User: The target is a bacterial tail fiber assembly protein.

Target sequence: MNLKSYLHDRAPHFDESEIAPIHLADLNGRHYYSFAEDVTPPSGGKAVGEDELGDVLSNSQLIRQIKEEAGRRITNIAPVWKQQNALADLYLLGGRSDLTDDEQETLTKAQALLTEISRLRSRSDAIEASFLEGVAVDYITDIAWEDEDA

Starting binder: SLFDMTEEEFEAYVEELRRETGASDSDLEWFKNAYREFRSSGLSPRRSAALAAIIAAHLRRIERKRRR

Predicted complex (target, then binder):
């Protein structure tokens, strides 16, 4: 496999075909691709060196897709306005000792929601790190996002 | 850690991953060959493993789109 980068102004266009390259990242005005061994990369590409791969992989299209999947799962739990209300509820009600029963129920629900959102963000971070360590995770499946501890 | 594994340790790791995840023999062989190819081009063990895993995920996504 061949790794090449292209300036954004000279980035080649590819159809989705069997021989299309894998689009790894867009970073610092360059587009990064992995070409199959039997494919000649278009002219104008630069070889991708070890020294730039850390940033390329950390900013890769796959890492963005994992973050987007986490975002879809979080929004499926609660739309953004409900998330914002839960944060406001925590700010206004948290740390007080004189809450009514209704206020305590509101605080408890806000805490539960924000805890689940935090868990999903932590799972995203773990899946991303797994890939950067060379361990693929099938992140579109529900099992990848389930609790790993009790 | 994959960062400093020998080739022998890497192959043992990949075989254990097959057992734990149920990945097909062809998927694992592809991954191993990709890793070895990146290593032979001068990339570190860490970068080679990460690239192989990331590219495999892209290929799986493409394959799923063709089946839908």
């Amino acid at each position: 496999m061949n790794l090449k980068s292209y300036l954004h102004d000279r980035a080649p266009h590819f159809d989705e075909s069997e021989i299309a390259p894998i689009h790894l990242a867009d970073l610092n005005g360059r587009h990064y691709y992995s070409f199959a061994e039997d494919v000649t990369p278009p002219s104008g590409g630069k070889a991708v060196g070890e020294d730039e791969l850390g940033d390329v992989l950390s900013n890769s299209q796959l890492i963005r897709q994992i973050k987007e999947e986490a975002g879809r799962r979080i929004t499926n739990i609660a739309p953004v306005w409900k998330q914002q209300n839960a944060l406001a509820d925590l700010y206004l009600l948290g740390g007080r000792s004189d809450l009514t029963d209704d206020e305590q129920e509101t605080l408890t629900k806000a805490q539960a929601l924000l805890t689940e959102i935090s868990r999903l963000r932590s799972r995203s971070d773990a899946i991303e790190a797994s890939f950067l360590e060379g361990v693929a995770v099938d992140y579109i499946t529900d099992i990848a996002w389930e609790d790993e501890d009790a | 850690s994959l960062f400093d594994m020998t080739e022998e340790e890497f192959e043992a790791y990949v075989e254990e991953l097959r057992r734990e995840t149920g990945a097909s023999d062809s998927d694992l062989e592809w991954f191993k060959n990709a890793y070895r190819e990146f290593r032979s081009s001068g990339l570190s063990p860490r970068r080679s493993a990460a690239l192989a895993a990331i590219i495999a995920a892209h290929l799986r996504r493409i394959e799923r789109k063709r089946r839908r």

Model: All the structures and binding changes here come from a prediction model, not from measurement.

User: With the starting binder as the reference, does Leu51→Phe gain or lose affinity?

Model: It loses a great deal of predicted affinity and is dropped. Leu51, on the binder's third helix, nestles among the target's Leu3, Leu53 and Leu57. With Phe, no reliable bound arrangement emerges, which suggests the ring is too bulky for this leucine cluster.

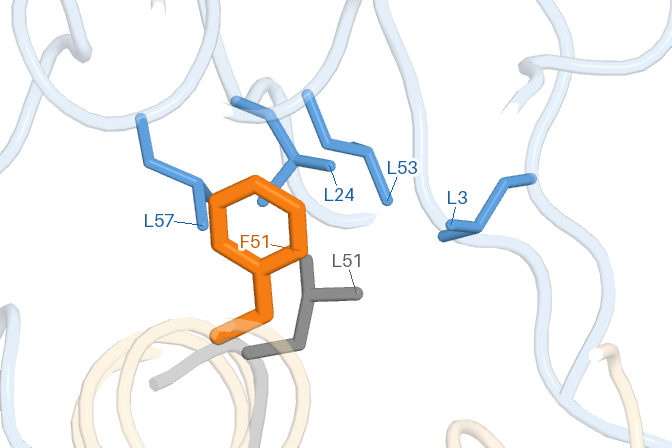
Leu51→Phe overlaid on the reference pose near target Leu3, Leu24, Leu53 and Leu57, with the old side chain gray, the new one orange and target residues blue. The close-ups each come from a single predicted structure, whose polar contacts are dashed; the text counts only contacts that most of the models share.

User: Give a verdict on Arg47→Glu with Ala57→Gly: tighter, looser or the same?

Model: Much looser, as modelled, so neither stays. On helix 3, Arg47 lies against target Glu50 and Leu53, and Ala57 against target Leu62 and Phe131. The mutant cannot be placed with confidence. Glu might repel Glu50, while Gly might cost packing and helix stability, but the effects can't be separated.

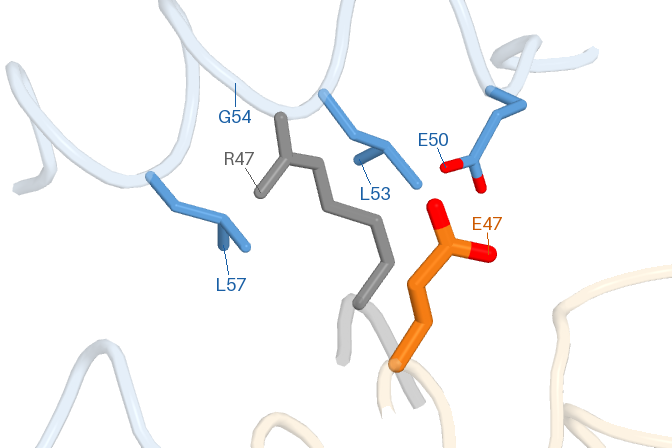
Arg47→Glu overlaid on the reference pose near target Glu50, Leu53 and Leu57.

User: True or false: Phe38→Met with Arg64→His would favor binding.

Model: False; the pair is predicted to disfavor it strongly and is discarded. Phe38, on helix 2, covers target Met1 and Leu3. Arg64, on helix 3, forms a salt bridge with target Asp138 and touches Ile140. The mutant's placement is uncertain. Losing either the aromatic ring or the long, charged side chain could be responsible.

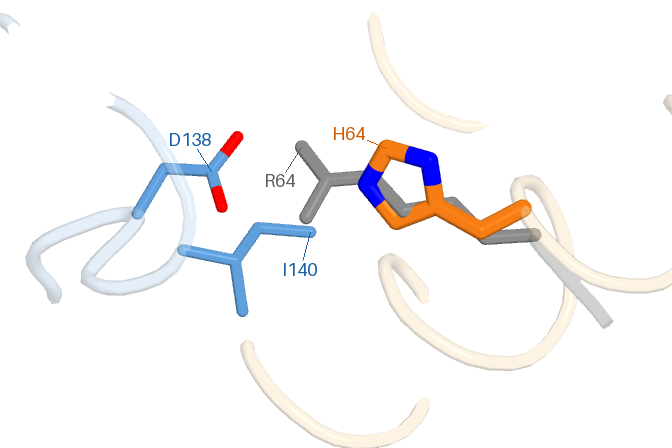
Arg64→His beside target Asp138 and Ile140.

User: What happens to binding with Phe31→Met?

Model: It likely falls sharply, so Phe stays. This helix 2 residue only grazes target Gly134, yet the mutant has no dependable docked structure. So slight a contact doesn't explain the loss; perhaps the ring supports the binder's own fold.

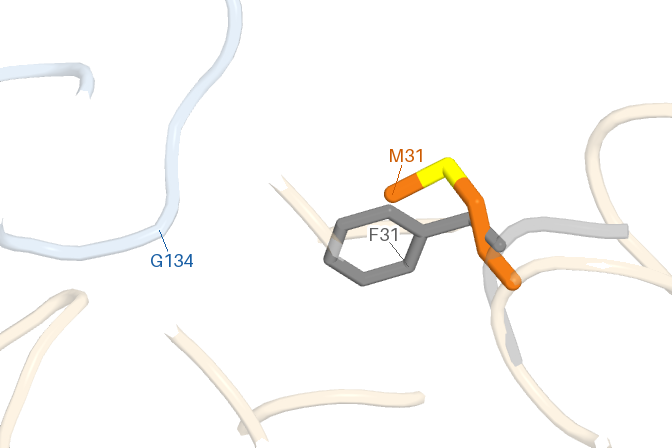
Phe31→Met overlaid on the reference pose near target Gly134.

User: Would His58→Ile strengthen the binder's grip?

Model: Yes, it strengthens the predicted grip and becomes the reference. His58, on helix 3, rests on target Ile22 and Leu62; Ile rests on target Ile22 and Gln61. A nonpolar side chain plausibly suits the surface around Ile22 better. Elsewhere, binder Arg46 gains a salt bridge to target Glu133 and binder Ile55 reaches target Leu24, while contacts with target Leu3 and Ala136 are lost.

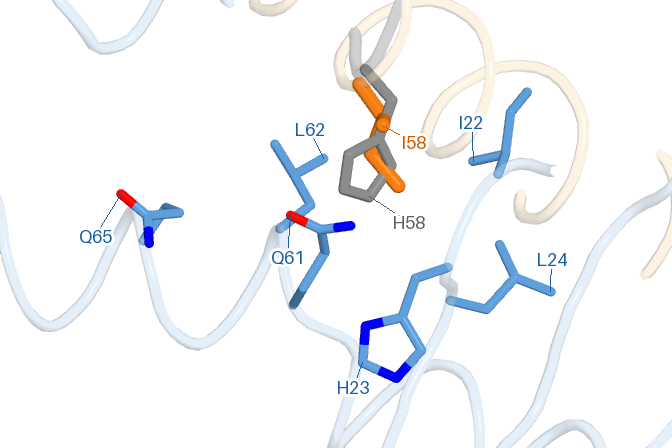
His58→Ile among target Ile22, Gln61 and Leu62.

User: Any binding benefit from Glu37→Asp?

Model: No predicted benefit and no harm, so the reference keeps Glu. This helix 2 residue hydrogen-bonds to the backbone of target Met1 and sits near the target's own Glu37. The shorter Asp loses the bond and keeps the like-charge pairing, while binder Phe38 regains target Leu3. The bond seems dispensable.

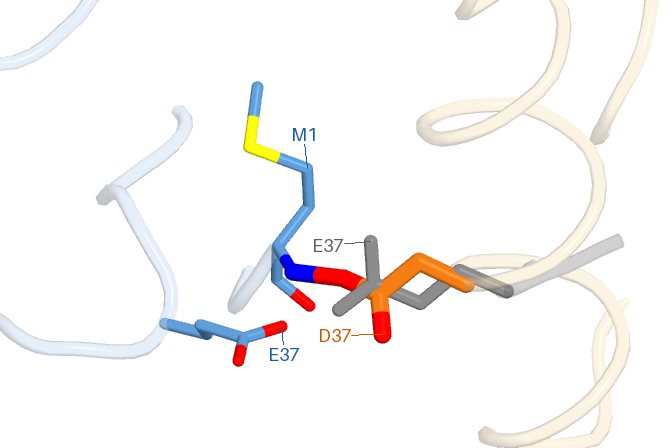
Binder Glu37→Asp near target Met1 and Glu37.

User: Does Leu28→Ala with Arg61→Gln gain or lose affinity?

Model: It gains predicted affinity, and both changes carry forward. Position 28, on helix 2, has no lasting target contact either way. On helix 3, Arg61 hydrogen-bonds to target Gln61 and Gln65, whereas the new Gln bonds to target Gln65 and Tyr139. A shorter, neutral amide may fit this polar spot better, though Ala28 could contribute indirectly.

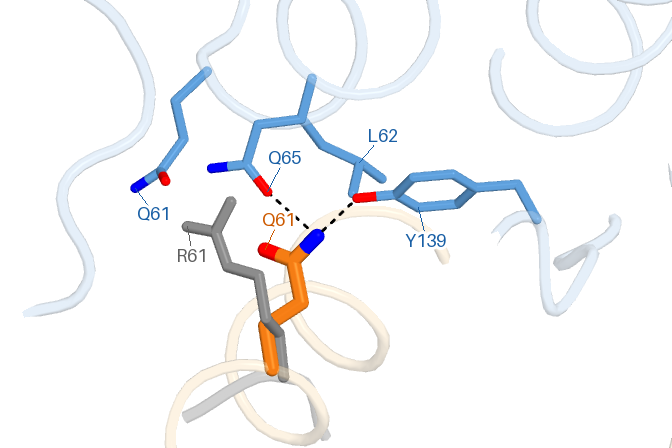
Binder Arg61→Gln near target Gln61, Gln65 and Tyr139.

User: Ala53→Ile with Gln61→Val: tighter, looser or the same?

Model: Looser in the prediction, and both are dropped. On helix 3, Ala53 touches target Gly134, and Ile adds Phe131 and Ala136. Val61 still leans on target Gln65 but cannot make Gln's hydrogen bonds to Gln65 and Tyr139. Binder Arg64 also loses its salt bridge to target Asp138. The lost polar contacts may outweigh the added packing, or Ile may crowd the target loop.

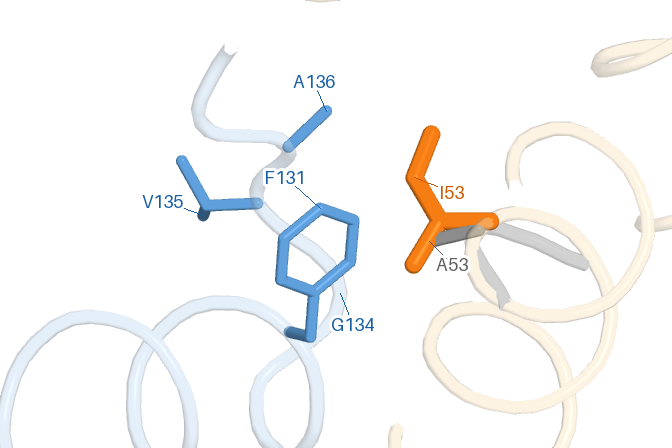
Ala53→Ile beside target Phe131, Gly134 and Ala136.

User: True or false: Ile62→Arg would favor binding.

Model: False; predicted binding is about the same, so Ile remains. Ile62, on helix 3, has no consistent target partner. Arg reaches the backbone of target Glu18, Ala20 and Pro21, but those hydrogen bonds may only repay the cost of shedding water and immobilizing a flexible side chain.

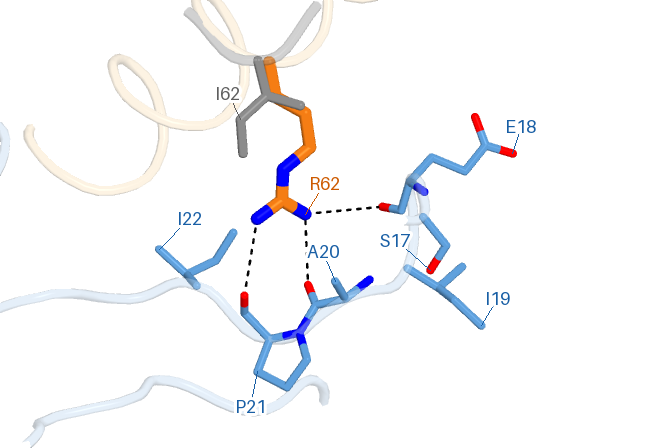
Ile62→Arg near target Glu18, Ala20 and Pro21.

User: What happens to binding with Ala49→Leu?

Model: It likely goes up, and this mutant is the new reference. Either residue at this helix 3 position only brushes target Glu133 and Gly134. The new contacts come from the binder's first helix: Tyr13 hydrogen-bonds to the backbone of target Gly134, and Leu17 and Thr21 meet target Ala136. Leu may act indirectly, settling that helix against the target loop.

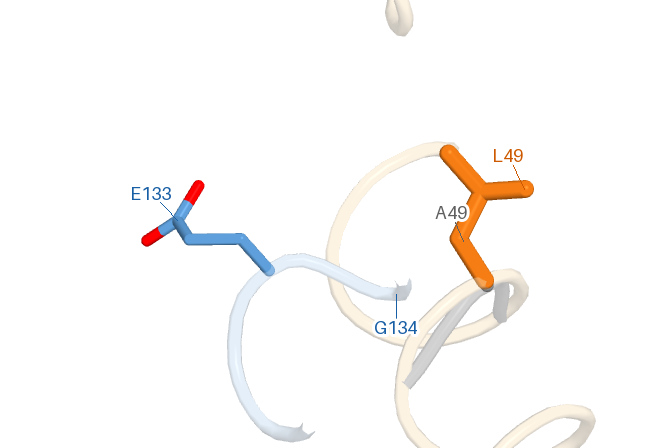
Ala49→Leu beside target Glu133 and Gly134.

User: Would Arg47→Ala with Ala57→Met strengthen the grip?

Model: Yes, the modelled grip is stronger, and both join the reference. Ala47 keeps Arg's contact with target Glu50 but gives up Leu53, which binder Leu51 picks up as it leaves target Leu24. Met57 retains target Leu62 and Phe131 and extends to Asp138 and Tyr139. Its flexible, nonpolar chain plausibly fills space Ala leaves empty, although neither change is tested alone.

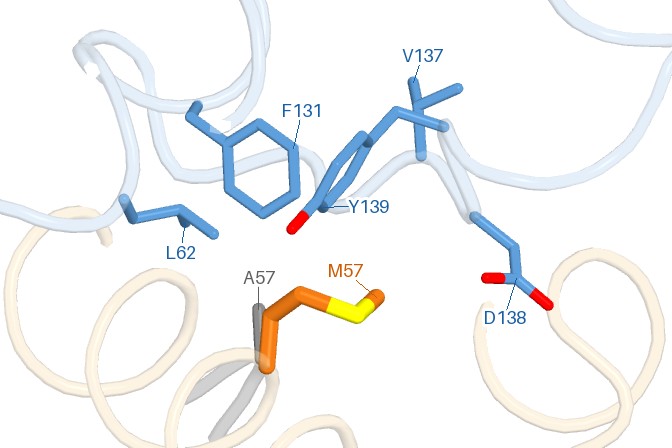
Ala57→Met among target Leu62, Phe131, Asp138 and Tyr139.

User: Any benefit from Glu37→Arg with Ile58→Glu?

Model: None. The pair is a large predicted liability and is rejected. Arg37 trades the hydrogen bond to target Met1 for a salt bridge with target Glu37. Glu58 stays against target Ile22 and Leu62 but loses target Gln61, and the binder's contacts with target Glu50 and Tyr139 slip. Placing a charge against two hydrophobic residues is the likelier problem.

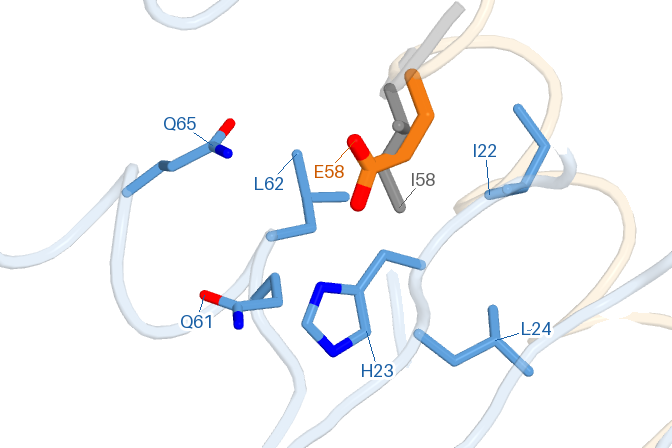
Ile58→Glu among target Ile22, Gln61 and Leu62.

User: Does Glu37→Lys with Leu43→Tyr gain or lose affinity?

Model: It loses predicted affinity, so the reference stands. Lys also swaps the Met1 bond for a salt bridge to target Glu37. Leu43, in the loop before helix 3, sits on target Glu50 and Leu53. Tyr keeps Leu53, reaches Leu3 and bonds to the backbone of target Val48, but both it and binder Ala47 lose Glu50. The ring may displace this loop, though Lys could share the blame.

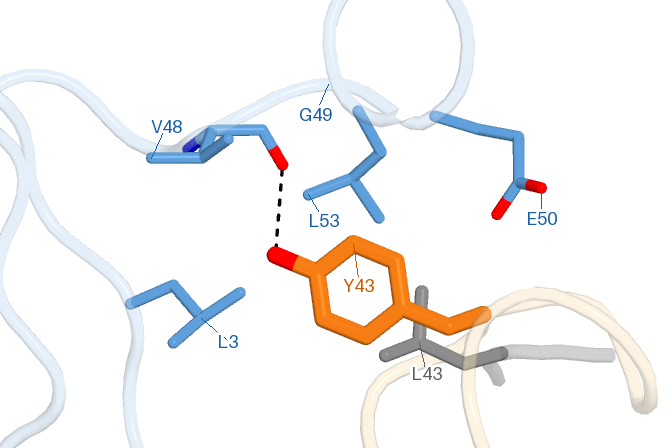
Leu43→Tyr near target Leu3, Val48, Glu50 and Leu53.

User: Your verdict on binder Gln61→Leu: tighter, looser or the same?

Model: Looser, by prediction, so Gln is retained. In the current reference it rests against target Tyr139, and Leu does likewise, leaving the loss unexplained by contacts. Together with the Val mutant, this hints that the site prefers a side chain capable of hydrogen bonding.

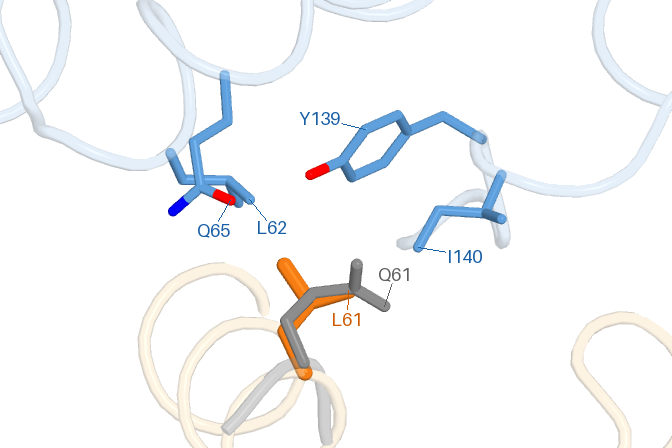
Binder Gln61→Leu near target Gln65 and Tyr139.

User: True or false: Phe38→Trp would favor binding.

Model: False; computed binding is essentially unaffected, and Phe stays. Trp holds on to target Met1 but loses Leu3, while binder Ala53 gains target Ala136. A larger aromatic ring seems tolerated here, and the Leu3 contact appears optional.

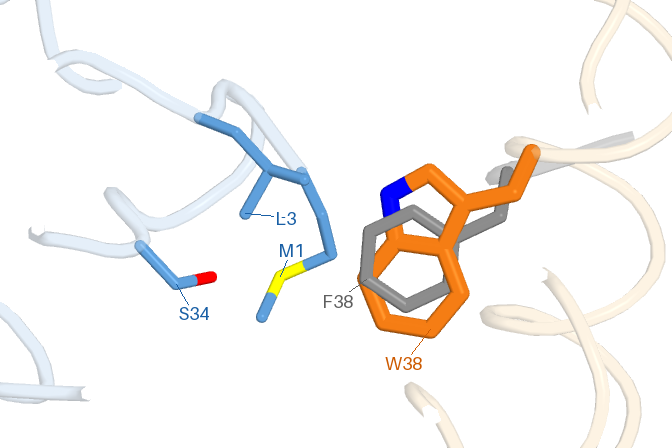
Phe38→Trp near target Met1 and Leu3.

User: What happens with Tyr13→Lys and Leu51→Phe together?

Model: Binding likely drops steeply, and neither is kept. Tyr13, on helix 1, bonds to the backbone of target Gly134 and lies on Val135, while Leu51 occupies the target's leucine cluster. No trustworthy complex is predicted. Phe51 has the same effect alone in the starting binder, so this says little about Lys13.

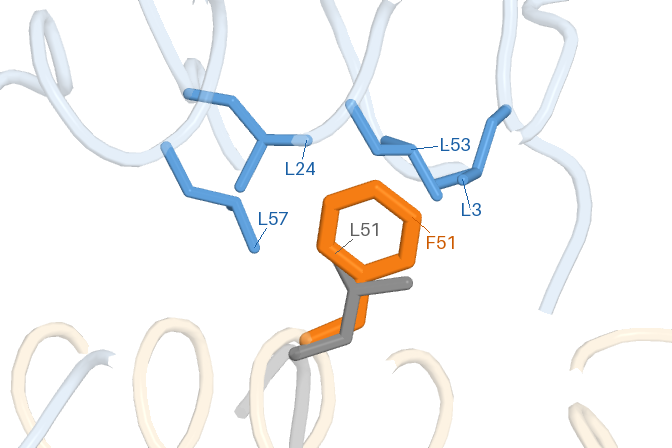
Leu51→Phe overlaid on the reference pose near target Leu3, Leu24, Leu53 and Leu57.

User: Would Phe38→Leu with Arg64→Lys strengthen the grip?

Model: No, the predicted grip is far weaker, and both are discarded. Leu38 keeps target Met1 and loses Leu3. Lys64 hardly reaches target Asp138, giving up Arg's salt bridge and its contact with Ile140. Binder Ala47 and Leu51 also lose target Glu50 and Leu53, respectively. Since Trp38 sheds Leu3 harmlessly, suspicion falls on the shorter reach of Lys, though losing the ring at 38 may matter too.

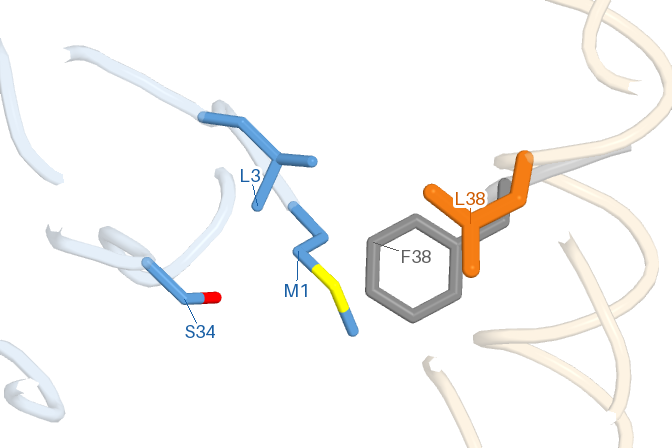
Phe38→Leu near target Met1 and Leu3.

User: Any benefit from Arg46→Lys?

Model: None; it's a predicted liability, so Arg remains. Early in helix 3, Arg46 now only skims target Glu133, and Lys skims Leu132 instead. Binder Thr21 loses target Ala136, and binder Ala47 loses target Glu50. The charge is unchanged, so Arg's length or shape may help position the surrounding interface.

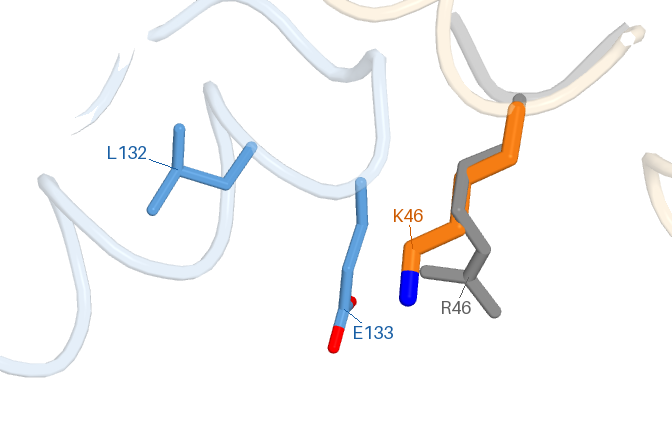
Arg46→Lys near target Leu132 and Glu133.

User: Does Phe38→Tyr with Ile54→Met gain or lose affinity?

Model: Neither, in the prediction, so the reference holds. Tyr38 keeps target Met1 without Leu3. Ile54, midway along helix 3, sits among target Leu57, Leu62 and Phe131, and Met adds Ile63 and Leu132. However, binder Leu51 loses target Leu53 and Leu57, and the contacts around target Met1 reshuffle. The gains and losses may cancel.

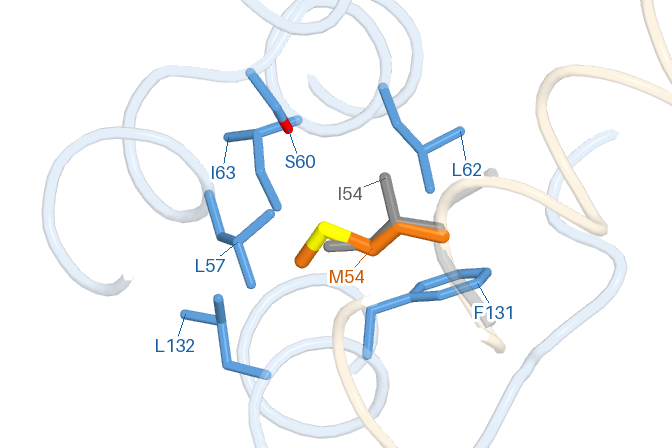
Ile54→Met among target Leu57, Leu62, Ile63, Phe131 and Leu132.

User: Which design is best overall, and what does this target want?

Model: The best carries Leu28→Ala, Arg47→Ala, Ala49→Leu, Ala57→Met, His58→Ile and Arg61→Gln. It is predicted to bind far better than the start, with a confidently modelled interface.

Final binder: SLFDMTEEEFEAYVEELRRETGASDSDAEWFKNAYREFRSSGLSPRASLALAAIIAMILRQIERKRRR

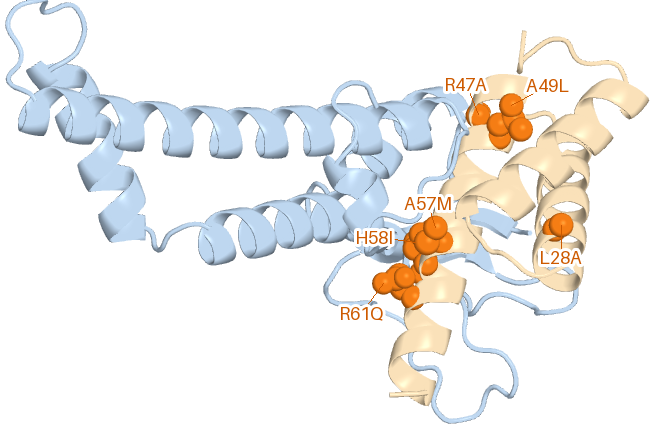
The whole final complex, with the target pale blue, the binder pale orange and side chains that differ from the start as orange spheres.

The predictions favor a nonpolar face on the binder's third helix: Leu51 in the target's leucine cluster, Ile54 or possibly Met against target Leu62 and Phe131, Met57 reaching toward target Tyr139, and Ile58 on target Ile22. At the helix's far end, they favor polar Gln61 and the long, charged Arg64, which pairs with target Asp138.

Around that core, they favor an aromatic residue at binder position 38 over target Met1, and Leu43 and a small Ala47 beside target Glu50. Binder Phe31, Arg46 and Leu49 matter despite minimal target contact, with Leu49 apparently helping helix 1 meet the target's Gly134–Ala136 loop.

They argue against Phe at 51, Met at 31, Lys at 46 and nonpolar replacements at 61. Acidic residues at 47 or 58 and shorter side chains at 64 also look unfavorable, though these appear only in paired changes. New polar contacts from binder positions 37 and 62 bring no predicted gain in the mutants that make them.